Fitting an antibody Fv to an acyl carrier protein

The site posed a problem of mixed chemistry. Its helices and loops displayed many acidic side chains, which are costly to strip of water, beside hydrophobic ones that favor burial. A binder had to cover the greasy patches without leaving nearby carboxylates short of partners. The target was an acyl carrier protein from an uncultured Acetatifactor species, and the binder was an antibody Fv.

Target sequence: MKADDVCSKVIEILDAYMEGVEWDSIGHDAGLAEQGMDSMTFIQVVVDIEAQFDIEIPDEYLLAEKMGTIGRIVDVVCGLLDGSI

Starting design: VH: EVQLLESGGGVVQPGGSLRLSCAASGFTFRRYIMNWVRQAPGRGLEWVSAILGGELFIYYADSVKGRFTISRDNSKNTLYLQMNSLRAEDTAVYYCAKNEVLESGGYYHLTIAYWGQGTLVTVSS VL: DIVMTQSPLSLPVTPGEPASISCRSSQSLLRGKRFNYLDWYLQKPGQSPQLLIYLASSRASGVPDRFSGSGSGTDFTLKISRVEAEDVGVYYCMQNLQFPFTFGQGTRLEIK

A model of the two together, with the target as the first chain:
């Protein structure tokens, strides 16, 4: 799956769980917590990502420093899909 | 088939301690949110605590914070609840409960879907 | 904490008649564009709770079509179109929008 396709799907998933975010205007390194993501929203997003991409995210990645931005989420998903992580 | 079997309940004096266990099978234990939910005799349900797969996110009801500790041993597929400084109001049946990933409208969500049979804790003065 | 308030607390019904149970939350359970984090459970006499409805309106596997859930935001309803004897028990709503998860007080449904 191409990185652009992963990014588009990740944003679609995030948009389903978060209100009031202008996804075109925030950078992919912007903190999602500052955009309103709490721990329950984070876990719901992770579960949806795992189901939609048919992947299993290792526990060590379930942290804001590993998955707290669009760019980091996309990197983790791409890494699991291509086997690099 | 998901199976959850609680144990470790019993009678204890106020201020005492008990450790509850929940043996889990039929699913990949480490991947799921596990919960303790309790029900005092003749009363409603009260969520007590939850723990996520890697033990990174642990949550408690205010009524038990500082006294109860949830933990899990993923190698043994077992959930635990260490209960210290027990009080009369902690008397209840304690249920082990598992979240499930359920689909709605093309999206996936977490819901408590499976419950054990419960174990009775009696704190008598 | 989100407070969940059920009405009525006791619901005697005649078999074959409809029943309706209300659940109100102290704050909106709607997250994102369409997800209401409200579940319904039935605890039959002597049994553990069982999931009936998730996300306000989705029936869990094996739940008969006579059960339906509706509502959004702070006001939710569980309806039973034709009550049967096997429906006796205590019905609970629960929010799972945020920790701590909280339940309503329960509605005891009995055959009169």
């Amino acid at each position: 799956m191409k990185a652009d396709d992963v990014c588009s799907k990740v944003i679609e998933i995030l948009d389903a769980y978060m209100e009031g975010v202008e996804w075109d205007s925030i950078g992919h390194d912007a903190g999602l917590a500052e955009q309103g993501m709490d721990s329950m929203t984070f876990i719901q997003v992770v579960v949806d990502i795992e189901a939609q991409f048919d992947i299993e995210i290792p526990d060590e990645y379930l942290l804001a420093e590993k998955m707290g931005t669009i760019g980091r989420i996309v990197d983790v998903v791409c890494g699991l899909l291509d086997g690099s992580i | 088939e998901v199976q959850l079997l609680e144990s470790g309940g019993g009678v204890v004096q106020p201020g005492g301690s008990l450790r509850l266990s929940c043996a889990a099978s039929g699913f990949t234990f480490r991947r799921y949110i596990m919960n303790w939910v309790r029900q005092a005799p003749g009363r409603g349900l009260e969520w007590v605590s939850a723990i996520l797969g890697g033990e990174l996110f642990i949550y408690y009801a205010d009524s038990v914070k500082g006294r109860f500790t949830i933990s899990r041993d993923n190698s043994k597929n077992t959930l635990y609840l260490q209960m210290n400084s027990l009080r009369a109001e902690d008397t209840a049946v304690y249920y082990c409960a598992k979240n499930e990933v359920l689909e709605s409208g093309g999206y996936y969500h977490l819901t408590i879907a499976y419950w054990g049979q419960g174990t009775l804790v009696t704190v008598s003065s | 904490d989100i407070v969940m308030t059920q009405s009525p607390l006791s619901l005697p019904v005649t078999p074959g008649e409809p029943a309706s149970i209300s659940c109100r939350s102290s704050q909106s359970l709607l997250r994102g564009k369409r997800f209401n984090y409200l579940d319904w459970y039935l605890q039959k006499p002597g049994q553990s709770p069982q999931l009936l409805i998730y996300l306000a309106s989705s029936r869990a596997s094996g739940v008969p079509d006579r059960f339906s859930g509706s509502g959004s935001g702070t006001d939710f309803t569980l309806k039973i179109s034709r009550v049967e004897a096997e429906d006796v028990g205590v019905y609970y709503c629960m929010q799972n929008l945020q920790f701590p998860f909280t339940f309503g007080q329960g509605t005891r449904l009995e055959i009169k």

Every structure and outcome here came from computation rather than measurement, so effects on binding are at best plausible estimates. Numbering runs sequentially along each chain, not by an antibody scheme. Binder residues carry the label VH or VL, and unlabelled residues belong to the target. Each design was made from, and compared with, the best one so far, called the template.

1. VH Gly53Lys was evaluated, and this design was predicted to bind more strongly than the template. The CDR-H2 glycine had only grazed Asp59. Lysine formed a salt bridge with Glu50 and a hydrogen bond to the Ile57 backbone, both natural uses for an ammonium group. These apparently outweighed the loss of VH Arg31's bridge to Glu50 and of the contacts from VH Phe57 and VH Tyr59 to Ser39. This design became the template.

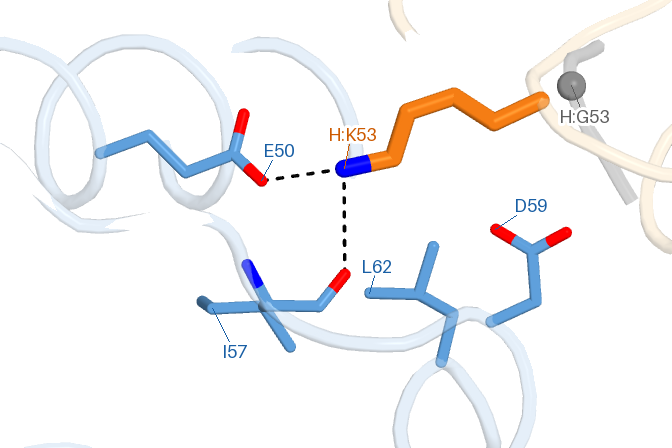
VH Gly53Lys near Glu50, Ile57 and Asp59, with the old residue gray, the new one orange and target residues blue. Throughout, dashed lines are the polar contacts of just the one model drawn; the text goes by what most predictions agree on, which may be fewer bonds.

2. When the binder took on VH Tyr107His, the predicted result was a large improvement in binding. In CDR-H3, tyrosine had packed against Ala16 and Asp48. Histidine kept both contacts, added Ile13 and hydrogen-bonded to Asp48. A compact ring with a nitrogen donor seemed well suited to a spot bordered by both hydrocarbon and a carboxylate. The mutation was carried forward.

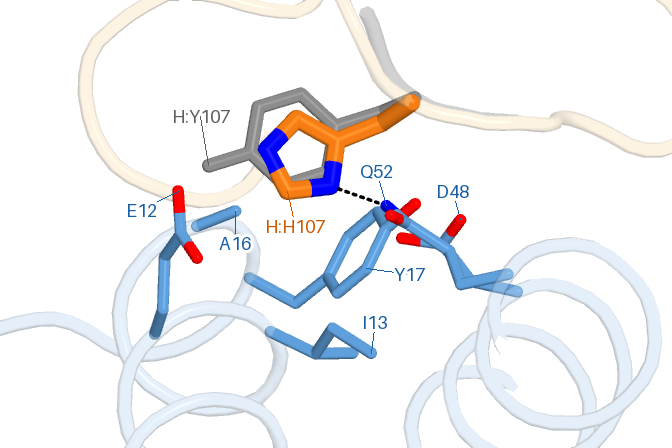
VH Tyr107His beside Ile13, Ala16 and Asp48.

3. Versus the template, the design combining VH Leu110Arg, VL Gly32Ser and VL Phe99Asn was probably a far weaker binder. VH Leu110 had rested on Val47, with its backbone bonded to Gln44. VL Phe99 had covered Met40, and VL Gly32 had skirted Ala16 through Glu19. No reliable pose emerged, so the new contacts were unknown. Putting polar groups against hydrophobic surface may have hurt, but no single mutation could be blamed.

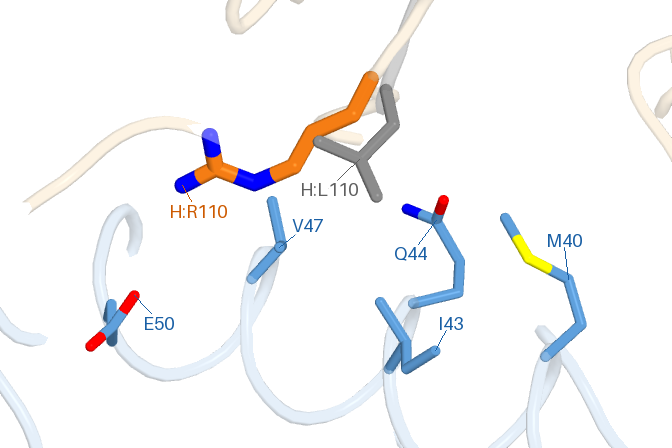
VH Leu110Arg laid onto the earlier design's pose, near Ile43, Gln44 and Val47.

4. With VH Phe57Trp, VH His107Gln and VL Phe99Val together, predicted affinity was compromised. The tryptophan added Ile43 to the existing Phe42 contact. The glutamine, however, gave up Ile13 and hydrogen-bonded to Gln52 instead of Asp48, while the shorter valine lost Met40. VL Arg31 also lost its polar bonds to Asp38 and Thr41. Any of these losses could have contributed, and the template was kept.

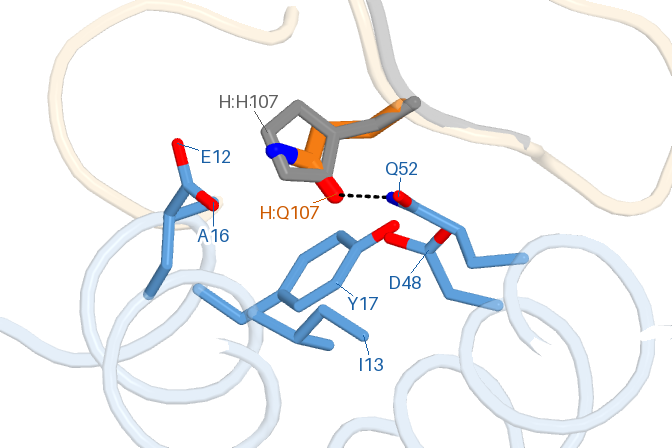
VH His107Gln among Ile13, Ala16, Asp48 and Gln52.

5. For VH His107Trp, computed affinity decreased sharply relative to the template. Tryptophan packed on Glu12, Ile13 and Ala16 but abandoned Asp48. Next door, VH Tyr108 lost Gln52, and a new bond from the VL Gly32 backbone to Glu19 did not compensate. Like tyrosine and glutamine, tryptophan lacked histidine's hydrogen bond to Asp48, suggesting that placing the donor mattered more than ring area.

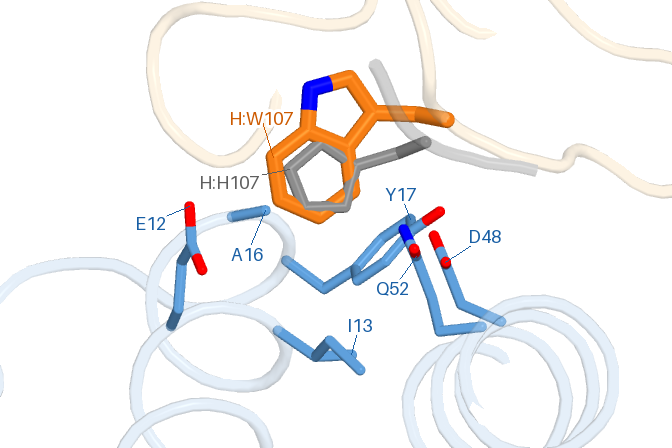
VH His107Trp with Glu12, Ile13, Ala16 and Asp48.

6. VH Arg30His, VH Gly106Thr and VL Tyr37Phe were evaluated together, and the design was expected to bind more weakly than the template. The CDR-H1 histidine hardly reached Glu56, where arginine had made a salt bridge. The threonine preserved a backbone bond to Gln52, and the phenylalanine packed on Tyr17 instead of Gln44. Despite new hydrogen bonds elsewhere, VL Arg31's bridge to Asp38 and some CDR-H3 packing disappeared. The lost charge pairs offered a plausible, unproven explanation.

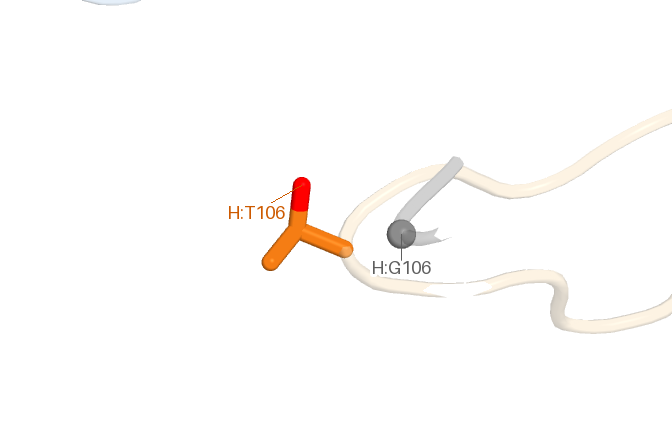
VH Gly106Thr, with no target residue close enough to be drawn.

7. Giving the binder VH Tyr108Asn, VL Lys33Asn and VL Asn96Tyr led to a predicted loss of binding. VH Tyr108 had lain across Asp48, Ala51 and Gln52. Asparagine gained a side-chain hydrogen bond to Asp48 but lost the Gln52 packing and a backbone bond to Gln44. Both VL positions made only glancing contact before and after. Removing the broad ring may have been the cost, although that mutation was not isolated.

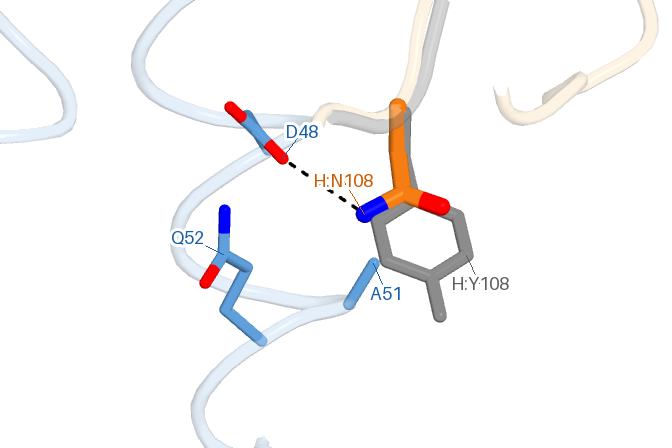
VH Tyr108Asn beside Asp48, Ala51 and Gln52.

8. Against the template, the VL Arg31Val design was probably the weaker binder. This CDR-L1 arginine had packed along Tyr17, Met40 and Thr41, while forming a salt bridge with Asp38 and a hydrogen bond with Thr41. Valine retained only Tyr17. The position appeared to use both parts of arginine, its long aliphatic stem and its charged tip.

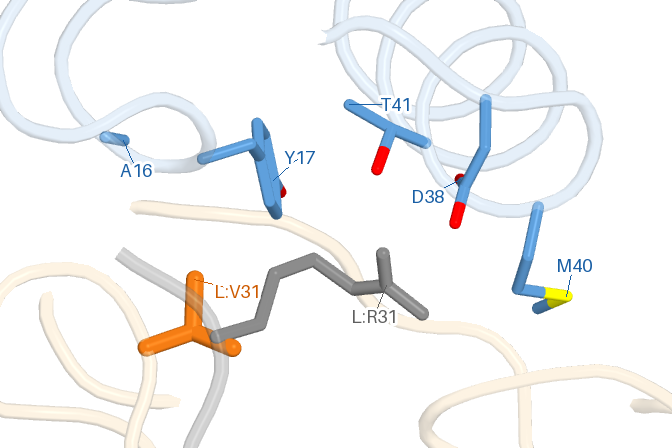
VL Arg31Val near Tyr17, Asp38, Met40 and Thr41.

9. For the reversion VH Lys53Gly, predicted affinity was reduced. The salt bridge to Glu50 and the hydrogen bond to the Ile57 backbone vanished, leaving a faint touch on Asp59. This mirrored the first design and indicated that the lysine still contributed with VH His107 in place.

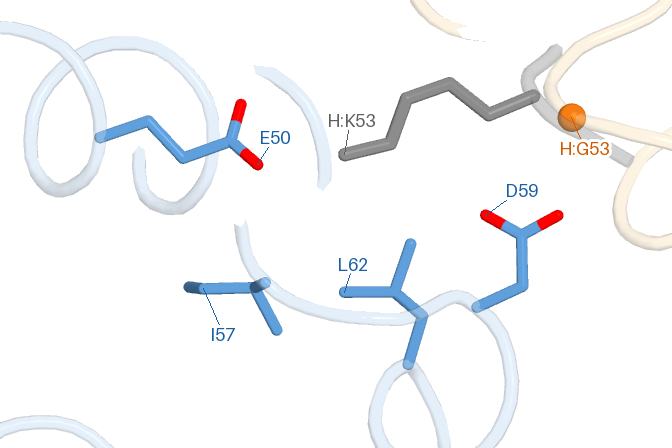
VH Lys53Gly near Glu50, Ile57 and Asp59.

10. With VH Tyr108Lys on the binder, modelled affinity fell far below the template's. Lysine formed a salt bridge with Asp48 but left Ala51 and Gln52 for Ala16 and Tyr17, and the pose shifted. CDR-H2 gained some packing, while VH Arg30 and VH Arg31 both lost their bridges to Glu56. The tyrosine ring may have helped seat the Fv, a role that one new charge pair could not replace.

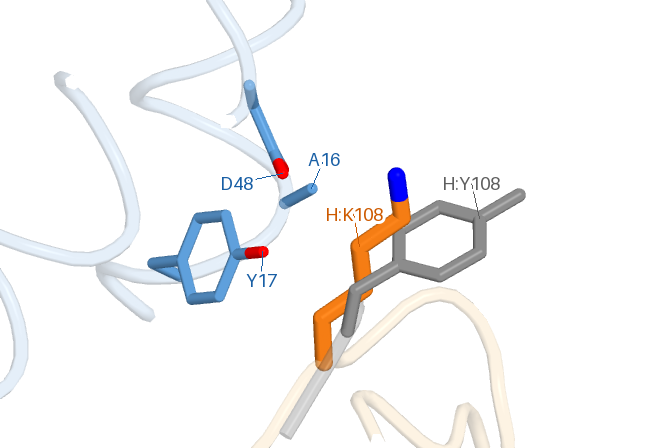
VH Tyr108Lys with Ala16, Tyr17 and Asp48, the old binder laid onto the new pose.

11. VL Phe35Asn was evaluated and predicted to bind more weakly than the template. The CDR-L1 phenylalanine had packed against Tyr17, whereas asparagine hydrogen-bonded to the Ala16 backbone. An amide must give up water to make such a bond, so it probably returned less than the aromatic packing had.

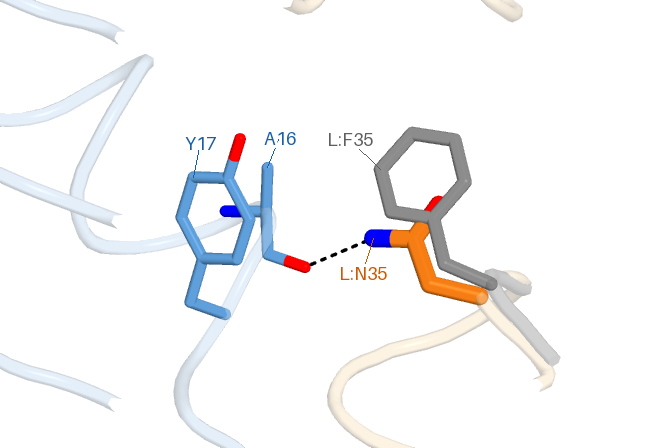
VL Phe35Asn beside Ala16 and Tyr17.

12. When the binder took on VH Leu52Ala, the expected result was a loss of binding. The CDR-H2 leucine had packed on Ile43, but alanine made no lasting target contact. The distant VL Arg31 bridge to Asp38 also dropped out. A methyl group was presumably too short to cover this hydrophobic patch.

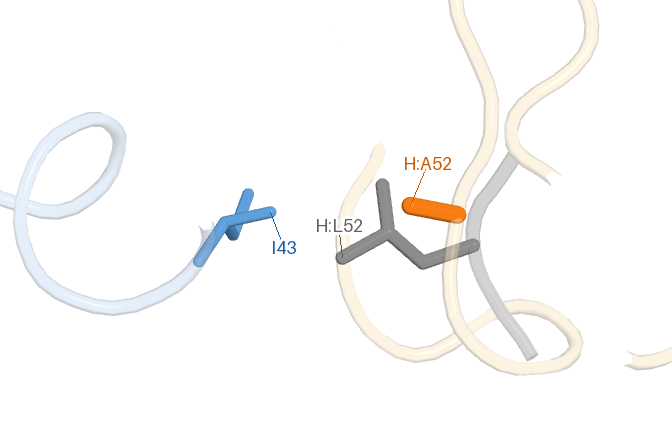
VH Leu52Ala facing Ile43.

13. Compared with the template, the VH Arg31Asn design was probably a much weaker binder. Arginine had both packed against Glu56 and formed a salt bridge with it. Asparagine offered only a neutral hydrogen bond. Although VH Arg30 remained next door, this acidic loop seemed to favor a long, positive side chain here too.

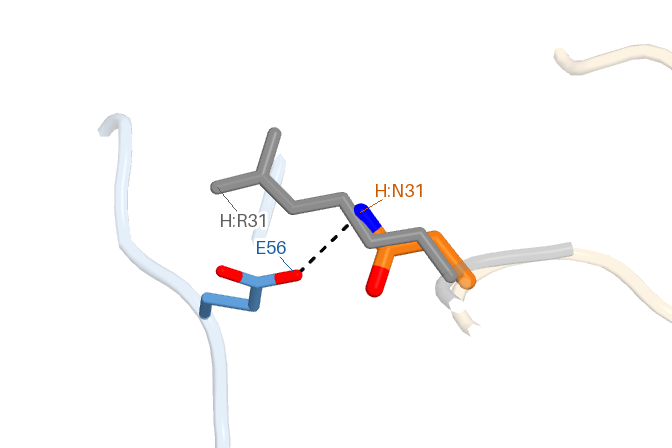
VH Arg31Asn beside Glu56.

14. For VL Lys33Leu, predicted affinity was compromised. Lysine had only brushed Ala16 and Glu19, and leucine packed on Glu19, so the contacts did not readily explain the loss. The lysine had bridged to Asp15 in the starting design, however, and its charge may have suited this acidic edge even without a steady partner.

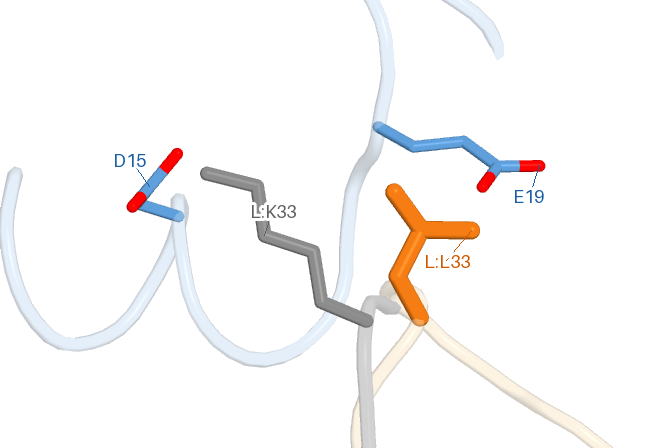
VL Lys33Leu near Asp15 and Glu19.

15. With VL Gly32Ser alone, computed affinity decreased steeply. Glycine had made only light contact, whereas serine packed on Ala16 and hydrogen-bonded to Glu19 and the backbones of Asp15, Ala16 and Met18. These added contacts did not account for the outcome. Perhaps CDR-L1 needed glycine's backbone freedom or lack of bulk. The same mutation may have contributed to the loss in design 3.

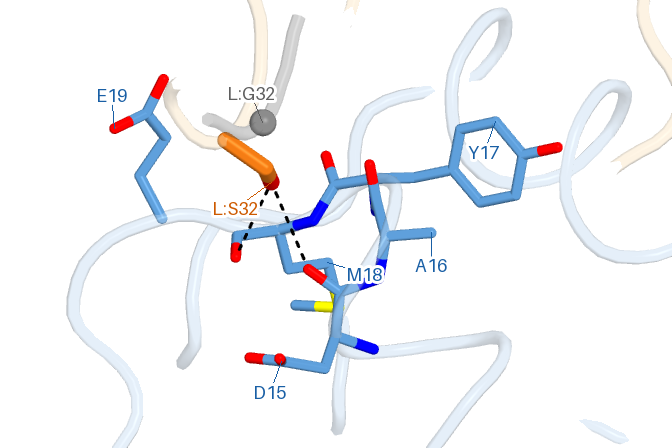
VL Gly32Ser beside target residues Asp15 through Glu19.

16. VH Leu52Phe, VH Leu56Thr and VH Leu110Thr were evaluated together, and the design was predicted to bind more strongly than the template. The phenylalanine extended its position's reach from Ile43 to Val46 and Leu62. VH Thr56 turned packing against Asp59 into a hydrogen bond while retaining Leu62. VH Thr110 kept the Val47 packing and the backbone bond to Gln44. VH Phe57 and VL Phe99 also gained Ile43. Fuller hydrophobic coverage and a partner for Asp59 plausibly helped, though credit could not be divided. All three mutations were carried forward.

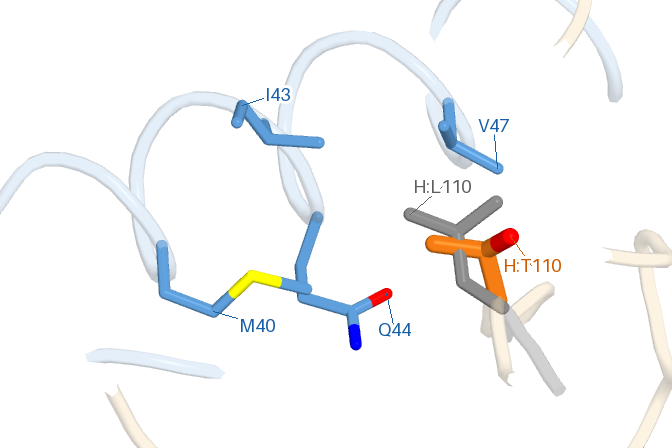
VH Leu110Thr near Ile43, Gln44 and Val47.

17. Giving the binder VL Tyr37Phe produced essentially no change in predicted binding. The ring still packed on Gln44 and now also met Tyr17. VH His109 gained a hydrogen bond to Tyr17, while VL Arg31 lost its packing on Thr41. The hydroxyl appeared dispensable, hinting that design 6 had suffered from its VH mutations. The template was kept.

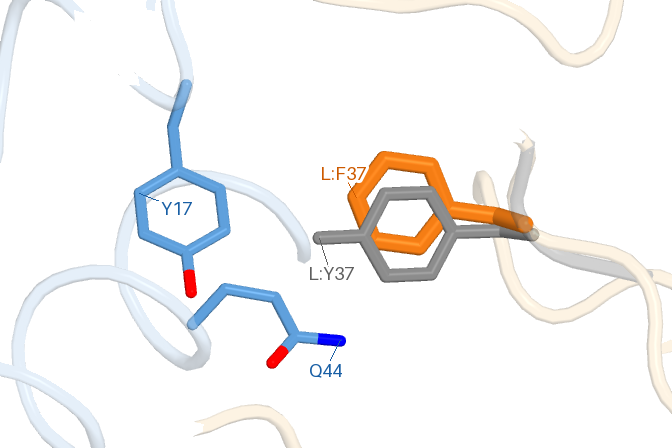
VL Tyr37Phe beside Tyr17 and Gln44.

Design 16 was the best overall, with a confidently modelled interface and much stronger predicted binding than the start. It carried VH Leu52Phe, VH Gly53Lys, VH Leu56Thr, VH Tyr107His and VH Leu110Thr, with VL unchanged.

Final design: VH: EVQLLESGGGVVQPGGSLRLSCAASGFTFRRYIMNWVRQAPGRGLEWVSAIFKGETFIYYADSVKGRFTISRDNSKNTLYLQMNSLRAEDTAVYYCAKNEVLESGGHYHTTIAYWGQGTLVTVSS VL: DIVMTQSPLSLPVTPGEPASISCRSSQSLLRGKRFNYLDWYLQKPGQSPQLLIYLASSRASGVPDRFSGSGSGTDFTLKISRVEAEDVGVYYCMQNLQFPFTFGQGTRLEIK

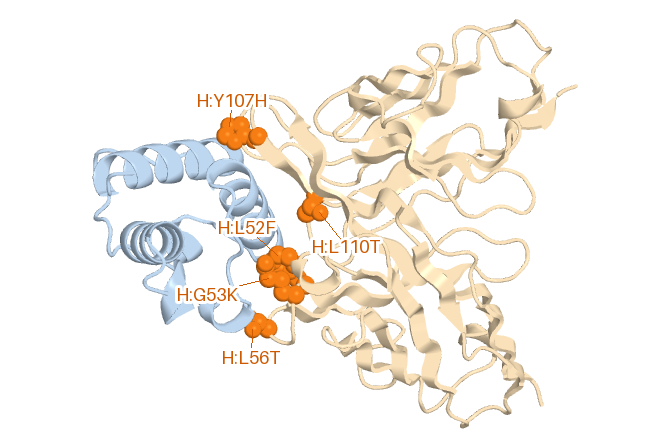
The final complex, with the target pale blue, the binder pale orange and side chains that differ from the start as orange spheres.

The predictions favored long, positive side chains at the acidic margins: VH Arg31, probably supported by VH Arg30, at Glu56, VH Lys53 at Glu50, VL Arg31 at Asp38, and VL Lys33 near Asp15. In CDR-H3 they favored a compact donor ring, VH His107, for Asp48, and a broad ring, VH Tyr108, across Ala51 and Gln52.

Hydrophobic surface was best met by substantial nonpolar side chains, at VH 52 over Ile43 and VL 35 near Ala16 and Tyr17. VL Phe99 over Met40 and VH Thr56 beside Asp59 fitted the same chemistry, although neither was tested alone. VL 37 accepted tyrosine or phenylalanine.

The predictions argued against removing those positive charges, shrinking the hydrophobic contacts, placing a bulky ring at VH 107, or exchanging VL Gly32 for serine. A new hydrogen bond or salt bridge was generally a poor trade when it displaced established packing or shifted the pose.